# An antibody Fv against a DZANK-type domain-containing protein

Target, a DZANK-type domain-containing protein from Bacillales: MADKDELQTCVRCKYVAVKEDKYCIRCGAPLKNRCTKEKSLMHKGCYKVNKADAKFCADCGTETTFNQLGLI

Starting Fv: VH: QVQLQQPGADLVRPGVSVKLSCKASGYTFIFYVMNWVKQRPGQGLEWIGMIIYLAGITRLSQKFKDKATLTVDKSSSTAYMQLSSPTSEDSAVYYCARIEAGEELKVYWGQGTLVTVSA VL: DIVLTQSPASLTVSLGQRATISCRASKSVSTGDLTWLEWYQQKPGQPPKLLIYRASNLASGIPARFSGSGSRTDFTLTINPVEADDVATYYCQQLLQTPFTFGGGTKLEIK

The site consists mostly of loops. Target residues Tyr23, Ile25 and Cys27 offer packing surfaces to VH, while the strand from Lys14 to Val16 faces VL. Arg12, Lys14 and Arg26 supply positive charge, and Asp21 negative charge.

Antibody residues always carry the label VH or VL, and unlabelled residues belong to the target. Numbering runs sequentially along each chain and follows no antibody scheme. Each candidate is made from, and compared with, the best design so far, called the template. All structures and binding effects described here are computed; nothing has been measured.

## The VH loops around Arg12, Tyr23 and Cys27

VH Tyr32→Thr, in CDR-H1, is predicted to be tolerated, with no clear gain, so the template stays. Both residues form a hydrogen bond with Cys27 that runs from backbone to backbone and so needs no aromatic ring. Elsewhere, packing around Arg26 shifts from VL Trp36 to VH Ile99, VH Leu105 and VL Leu95, without evident net effect.

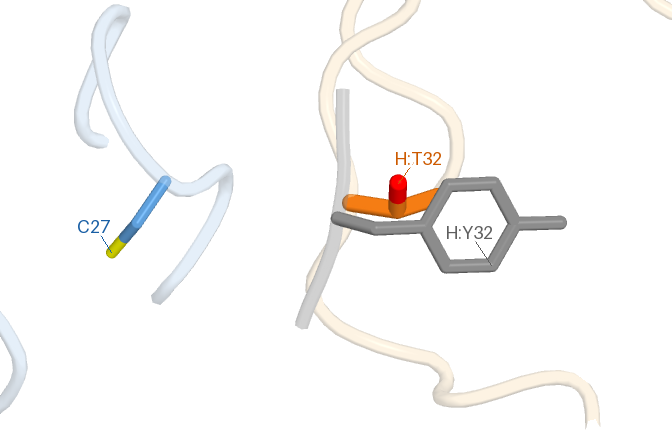
VH Tyr32→Thr beside Cys27, with the old side chain in gray, the new one in orange and the target in blue. The close-ups each come from a single predicted structure, whose polar contacts are dashed; only those that persist from model to model count as bonds in the text.

With VH Leu54→His, in CDR-H2, predicted binding is about the same, and leucine is retained. Histidine packs against Tyr23 as leucine does, suggesting that either shape can cover this ring. The contacts of VH Ile57 with Tyr23 and VL Leu34 with Lys14 disappear, but so does a close approach between the like charges of VL Arg54 and Arg26.

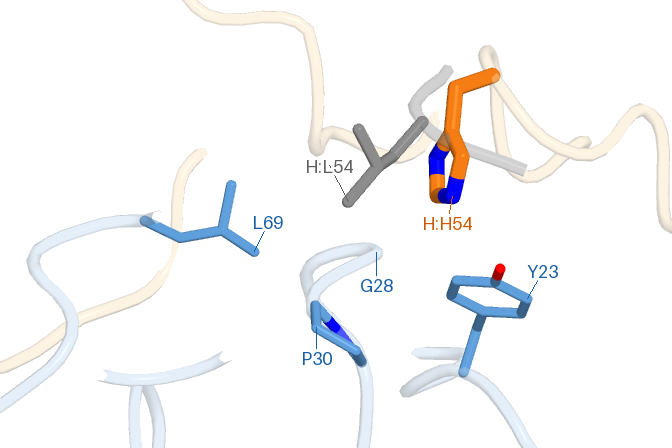
VH Leu54→His with target residues Tyr23, Gly28, Pro30 and Leu69.

VH Gly102→Val, in CDR-H3, is expected to hurt and is set aside. The glycine only grazes Arg12 and Cys13. The valine candidate cannot be placed reliably on the target, so its contacts offer no explanation. A branched side chain may crowd this spot or restrict a backbone conformation that glycine allows.

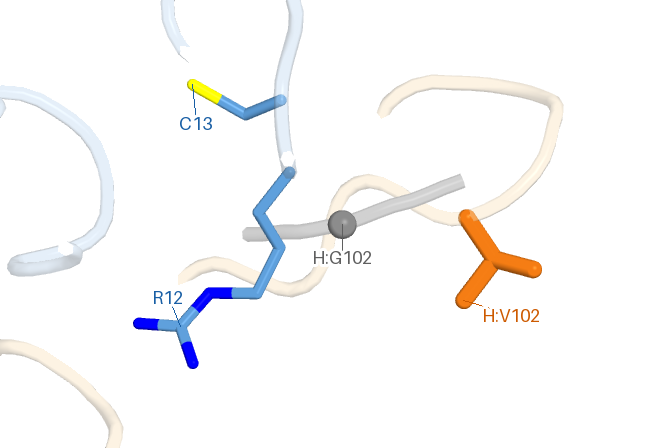
VH Gly102→Val near target residues Arg12 and Cys13.

VH Tyr32→Ala leaves predicted binding essentially unchanged, and the template stands. The main-chain hydrogen bond to Cys27 survives again, while VH Leu105 replaces VL Trp36 against Arg26. Together with the threonine result, this suggests that the position contributes chiefly through its backbone.

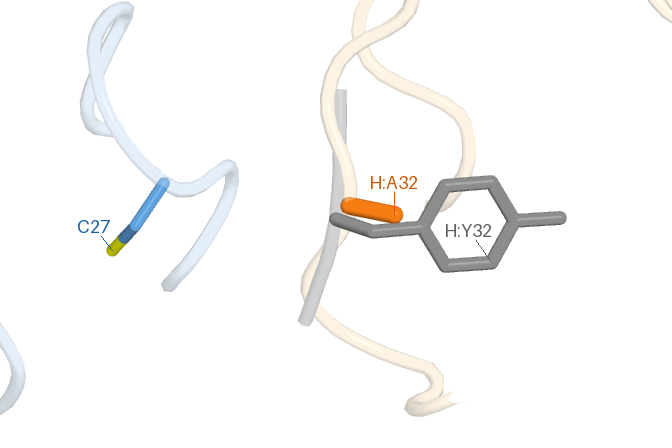
VH Tyr32→Ala beside target residue Cys27.

## The target strand and its neighboring loops

For VL Thr31→Gln, in CDR-L1, predicted binding is stronger, and this candidate becomes the template. Threonine contacts only Val16. Glutamine lies against both Tyr15 and Val16 and forms a hydrogen bond to the Val16 backbone. Its extra length probably brings the amide within reach of the strand while its methylene groups provide packing.

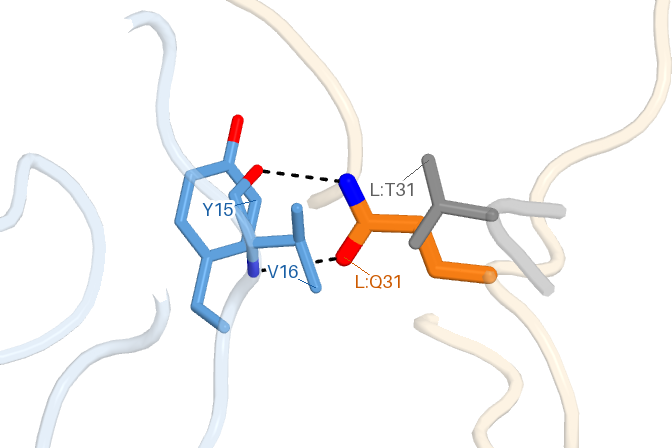
VL Thr31→Gln with target residues Tyr15 and Val16.

VH Tyr32→Arg is predicted to be damaging and is not kept. In the current template the tyrosine rests against Arg12, whereas arginine makes only a glancing contact with Cys27. VH Phe31 gains a contact with Pro30. Since smaller, neutral replacements are tolerated in the earlier template, a positive charge near Arg12 is a likelier cause than loss of the ring.

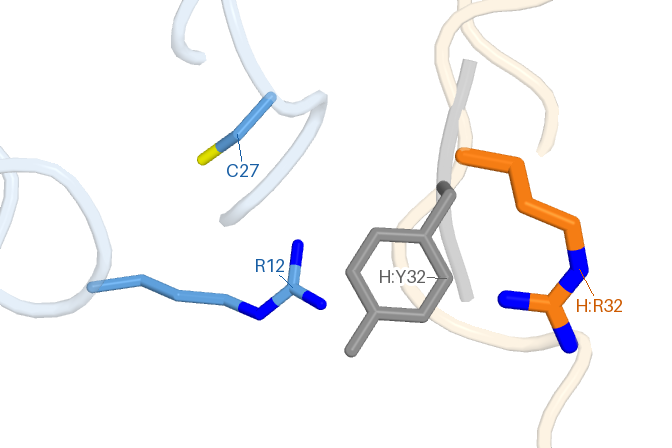
VH Tyr32→Arg with target residues Arg12 and Cys27.

VL Leu95→Ile, in CDR-L3, weakens predicted binding, so leucine stays. Isoleucine preserves the packing against Arg26 and adds a backbone hydrogen bond to Tyr15. However, VL Gln31 loses its Tyr15 packing and its bond to Val16, and VH Ile57 leaves Tyr23. Moving the side-chain branch closer to the backbone may shift the fit enough to cost more than it gains.

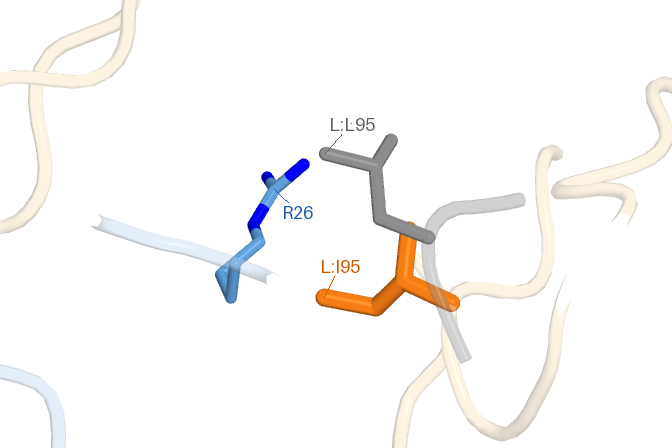
VL Leu95→Ile beside target residue Arg26.

VH Phe31→Leu, in CDR-H1, is predicted to be advantageous and joins VL Gln31 in the template. Both residues make a backbone hydrogen bond to Arg12 and pack against Arg12, Leu69 and Leu71. The contacts therefore do not explain the gain, although the smaller aliphatic side chain may settle more easily against the two target leucines.

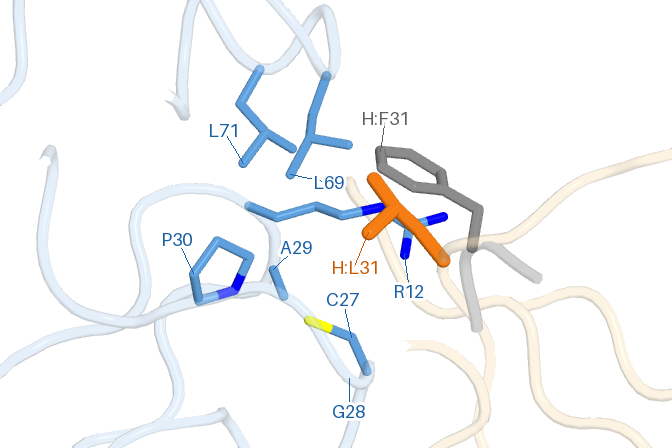
VH Phe31→Leu among target residues including Arg12, Ala29, Leu69 and Leu71.

With VH Leu105→Lys, in CDR-H3, predicted binding is weaker, and the substitution is dropped. Leucine brushes Arg26, while lysine finds no stable target partner. VH Ala101 also loses its packing against Arg26 and Cys27, although VH Glu100 picks up Cys27 and VH Tyr32 meets Arg12. An added positive charge near Arg26 plausibly unsettles the loop.

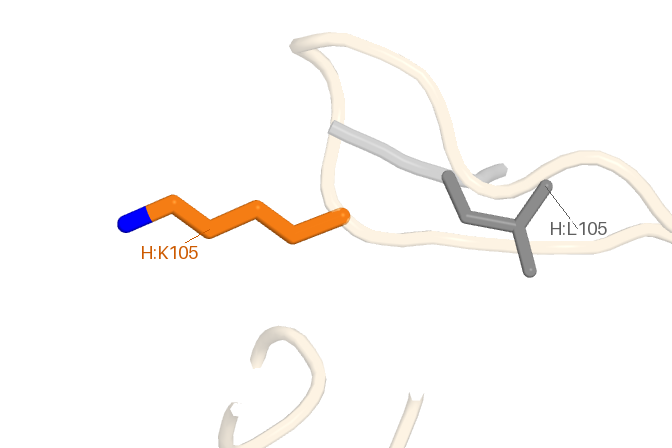
VH Leu105→Lys, with the old binder laid onto the new pose and no target residue close enough to be drawn.

VL Leu96→Asn, in CDR-L3, is expected to hurt, leaving the template as it is. The backbone hydrogen bond to Tyr15 persists, and VH Tyr32 gains a contact with Arg12, so the contacts give no clear reason. Leucine may support the loop in a way that polar asparagine cannot.

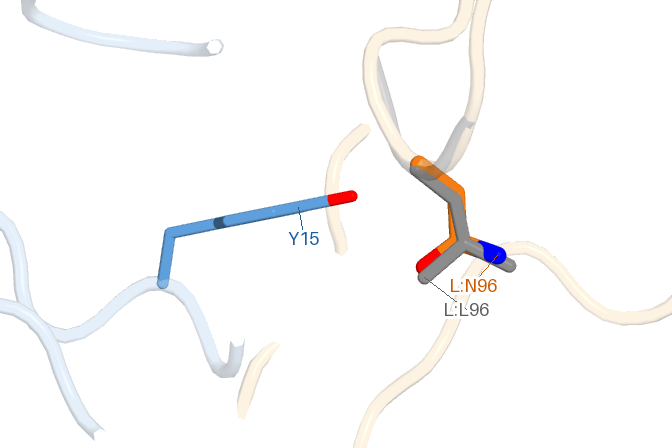
VL Leu96→Asn beside target residue Tyr15.

VL Gln31→Ser makes predicted binding far weaker, and glutamine is retained. The template has packing against Tyr15 and Val16 and a bond to the Val16 backbone, but the serine candidate yields no dependable bound structure. Serine can form hydrogen bonds, yet it is probably too short to reproduce this arrangement.

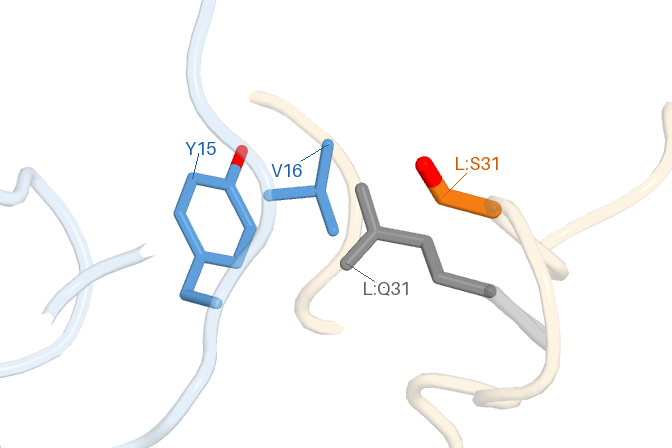
VL Gln31→Ser with target residues Tyr15 and Val16.

VL Gln31→Trp is predicted to be severely damaging and is discarded. Its placement on the target is also uncertain, so no new contacts can be trusted. A rigid, bulky indole presumably cannot mimic a slender, flexible amide. Threonine, serine and tryptophan all fall short of glutamine, which points to a need for both reach and suitable hydrogen-bond geometry.

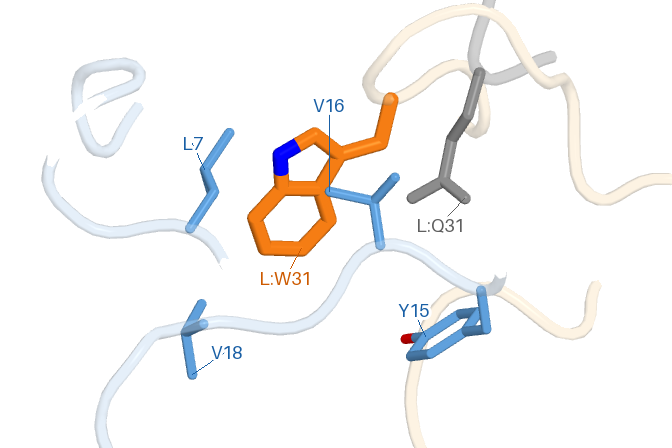
VL Gln31→Trp with target residues Leu7, Tyr15, Val16 and Val18.

## The target loop from Asp21 to Arg26

VL Phe100→Asp, in CDR-L3, is expected to help and is carried into the template. Phenylalanine packs against Ile25, whereas aspartate forms a salt bridge with neighboring Arg26. VH Ile52 gains contact with Ile25, and VL Leu95 adds a backbone hydrogen bond to Arg26. These gains appear to outweigh the packing lost by VH Ala101 at Arg26 and by VL Trp36 at Lys14 and Arg26. A hydrophobic contact can thus be worth trading for a well-placed charge.

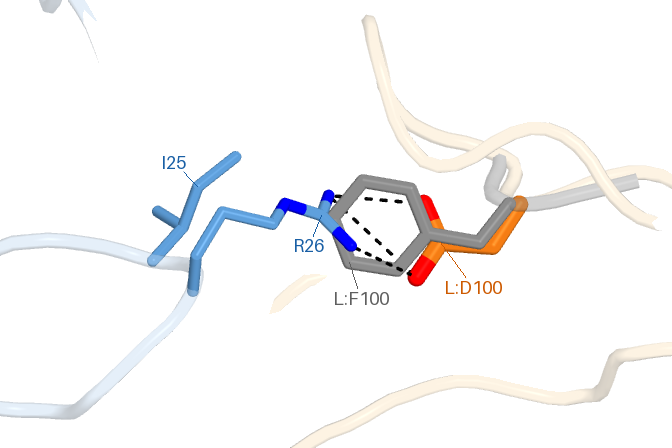
VL Phe100→Asp with target residues Ile25 and Arg26.

For VH Ile57→Trp, in CDR-H2, predicted binding is weaker, so isoleucine remains. Isoleucine sits against Tyr23, but tryptophan lies against Asp21 instead, and VH Ile52 loses Ile25. The larger ring seems to exchange well-matched nonpolar packing for a poorer pairing with a charged residue.

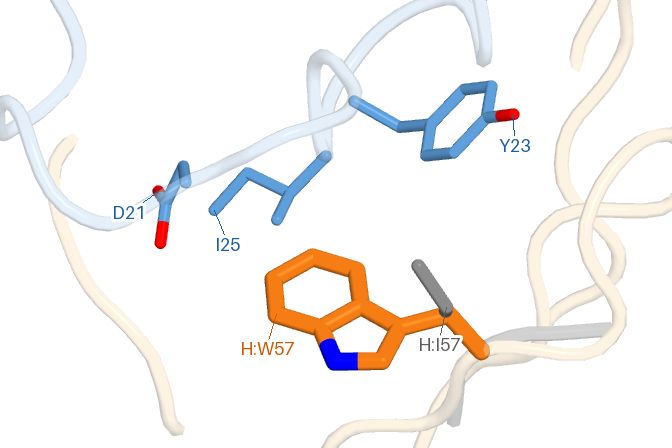
VH Ile57→Trp with target residues Asp21, Tyr23 and Ile25.

VL Thr98→Arg, in CDR-L3, is expected to hurt greatly and is rejected. Threonine only skims Ile25 and Arg26, while arginine brings its positive charge close to that of Arg26, making repulsion the likely cause. VH Ile52 also loses Ile25. Renewed packing of VL Trp36 against Arg26 and a hydrogen bond from VL Arg54 to the Cys13 backbone do not compensate.

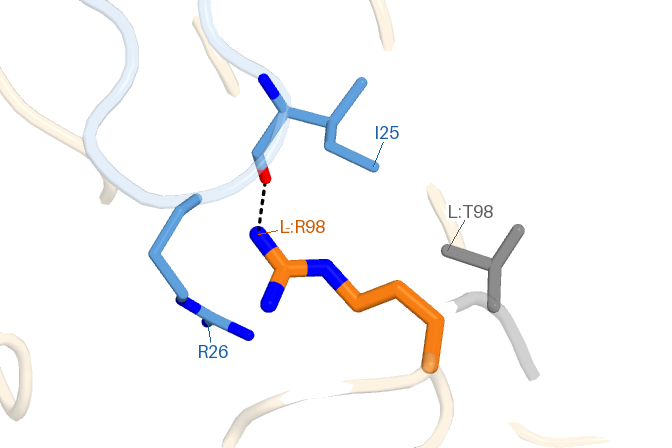
VL Thr98→Arg with target residues Ile25 and Arg26.

## The VH contacts at Arg12 and Asp21

VH Phe29→Glu, in CDR-H1, is predicted to be tolerated but does not displace the template. Phenylalanine packs against Arg12, whereas glutamate hardly reaches it and forms no salt bridge. This packing seems dispensable, and an opposite charge that is merely nearby brings no evident benefit.

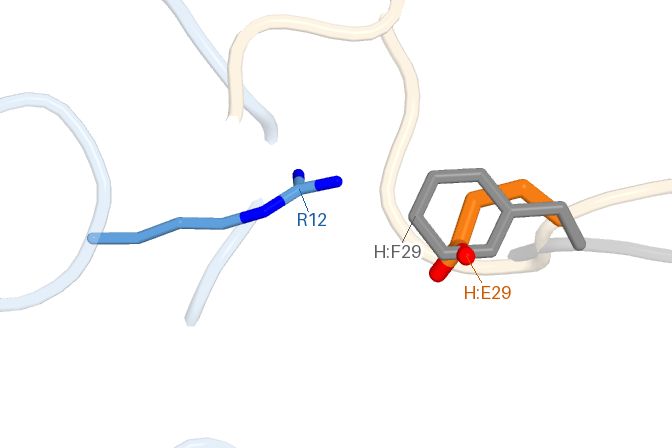
VH Phe29→Glu beside target residue Arg12.

VH Arg59→Gly, in CDR-H2, is predicted to be damaging, and arginine is kept. The salt bridge to Asp21 disappears, and glycine makes no lasting target contact in its place. VL Gln31 also loses its packing against Tyr15. The missing charge pair is the simplest explanation, though added backbone flexibility may contribute.

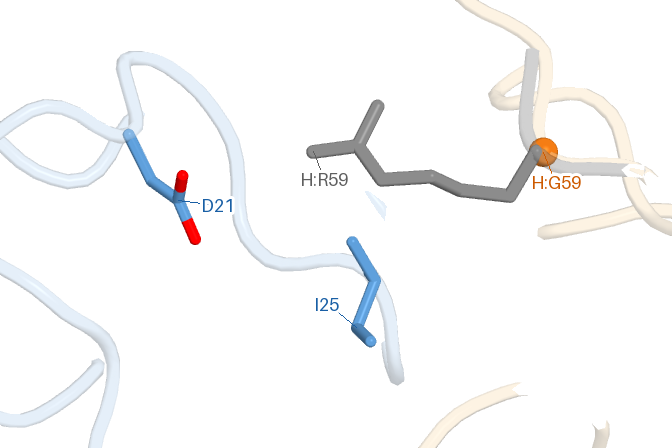
VH Arg59→Gly with target residues Asp21 and Ile25.

## The interface as a whole

The best design carries VH Phe31→Leu + VL Thr31→Gln + VL Phe100→Asp. Its predicted binding is far stronger than that of the starting Fv, although confidence in the modelled interface is only moderate.

Final Fv: VH: QVQLQQPGADLVRPGVSVKLSCKASGYTFILYVMNWVKQRPGQGLEWIGMIIYLAGITRLSQKFKDKATLTVDKSSSTAYMQLSSPTSEDSAVYYCARIEAGEELKVYWGQGTLVTVSA VL: DIVLTQSPASLTVSLGQRATISCRASKSVSQGDLTWLEWYQQKPGQPPKLLIYRASNLASGIPARFSGSGSRTDFTLTINPVEADDVATYYCQQLLQTPDTFGGGTKLEIK

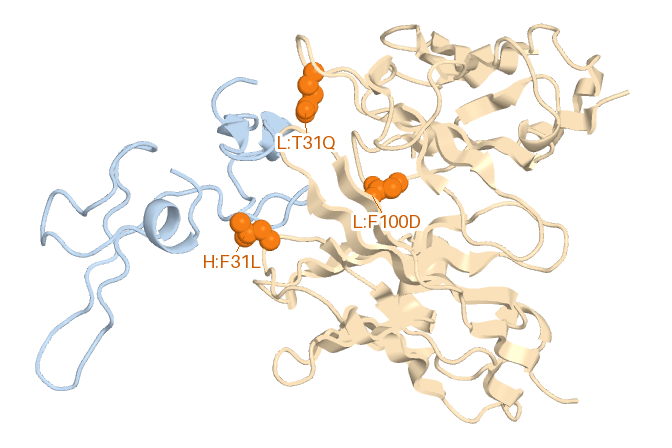
The whole final complex, with the target in pale blue, the binder in pale orange and the side chains that differ from the start as orange spheres.

The predictions favor a binder that pairs charges directly, with VL Asp100 opposite Arg26 and VH Arg59 opposite Asp21. At the Tyr15–Val16 strand, they favor the long, flexible amide of VL Gln31. Elsewhere they prefer moderately sized hydrophobic side chains: VH Leu31 by Arg12 and Leu71, VH Ile57 on Tyr23, and VL Leu95 and VL Leu96 by Arg26 and Tyr15. VH Met50 and VH Ile52 cover Ile25, though neither is varied here. VH positions 29, 32 and 54 allow some latitude, with VH position 32 holding Cys27 through its backbone.

The predictions disfavor new positive charge near Arg12 or Arg26, a short or bulky side chain at VL position 31, tryptophan at VH position 57, and valine in place of VH Gly102. Even at positions that scarcely touch this target, they favor side chains whose size and charge suit the residues nearby.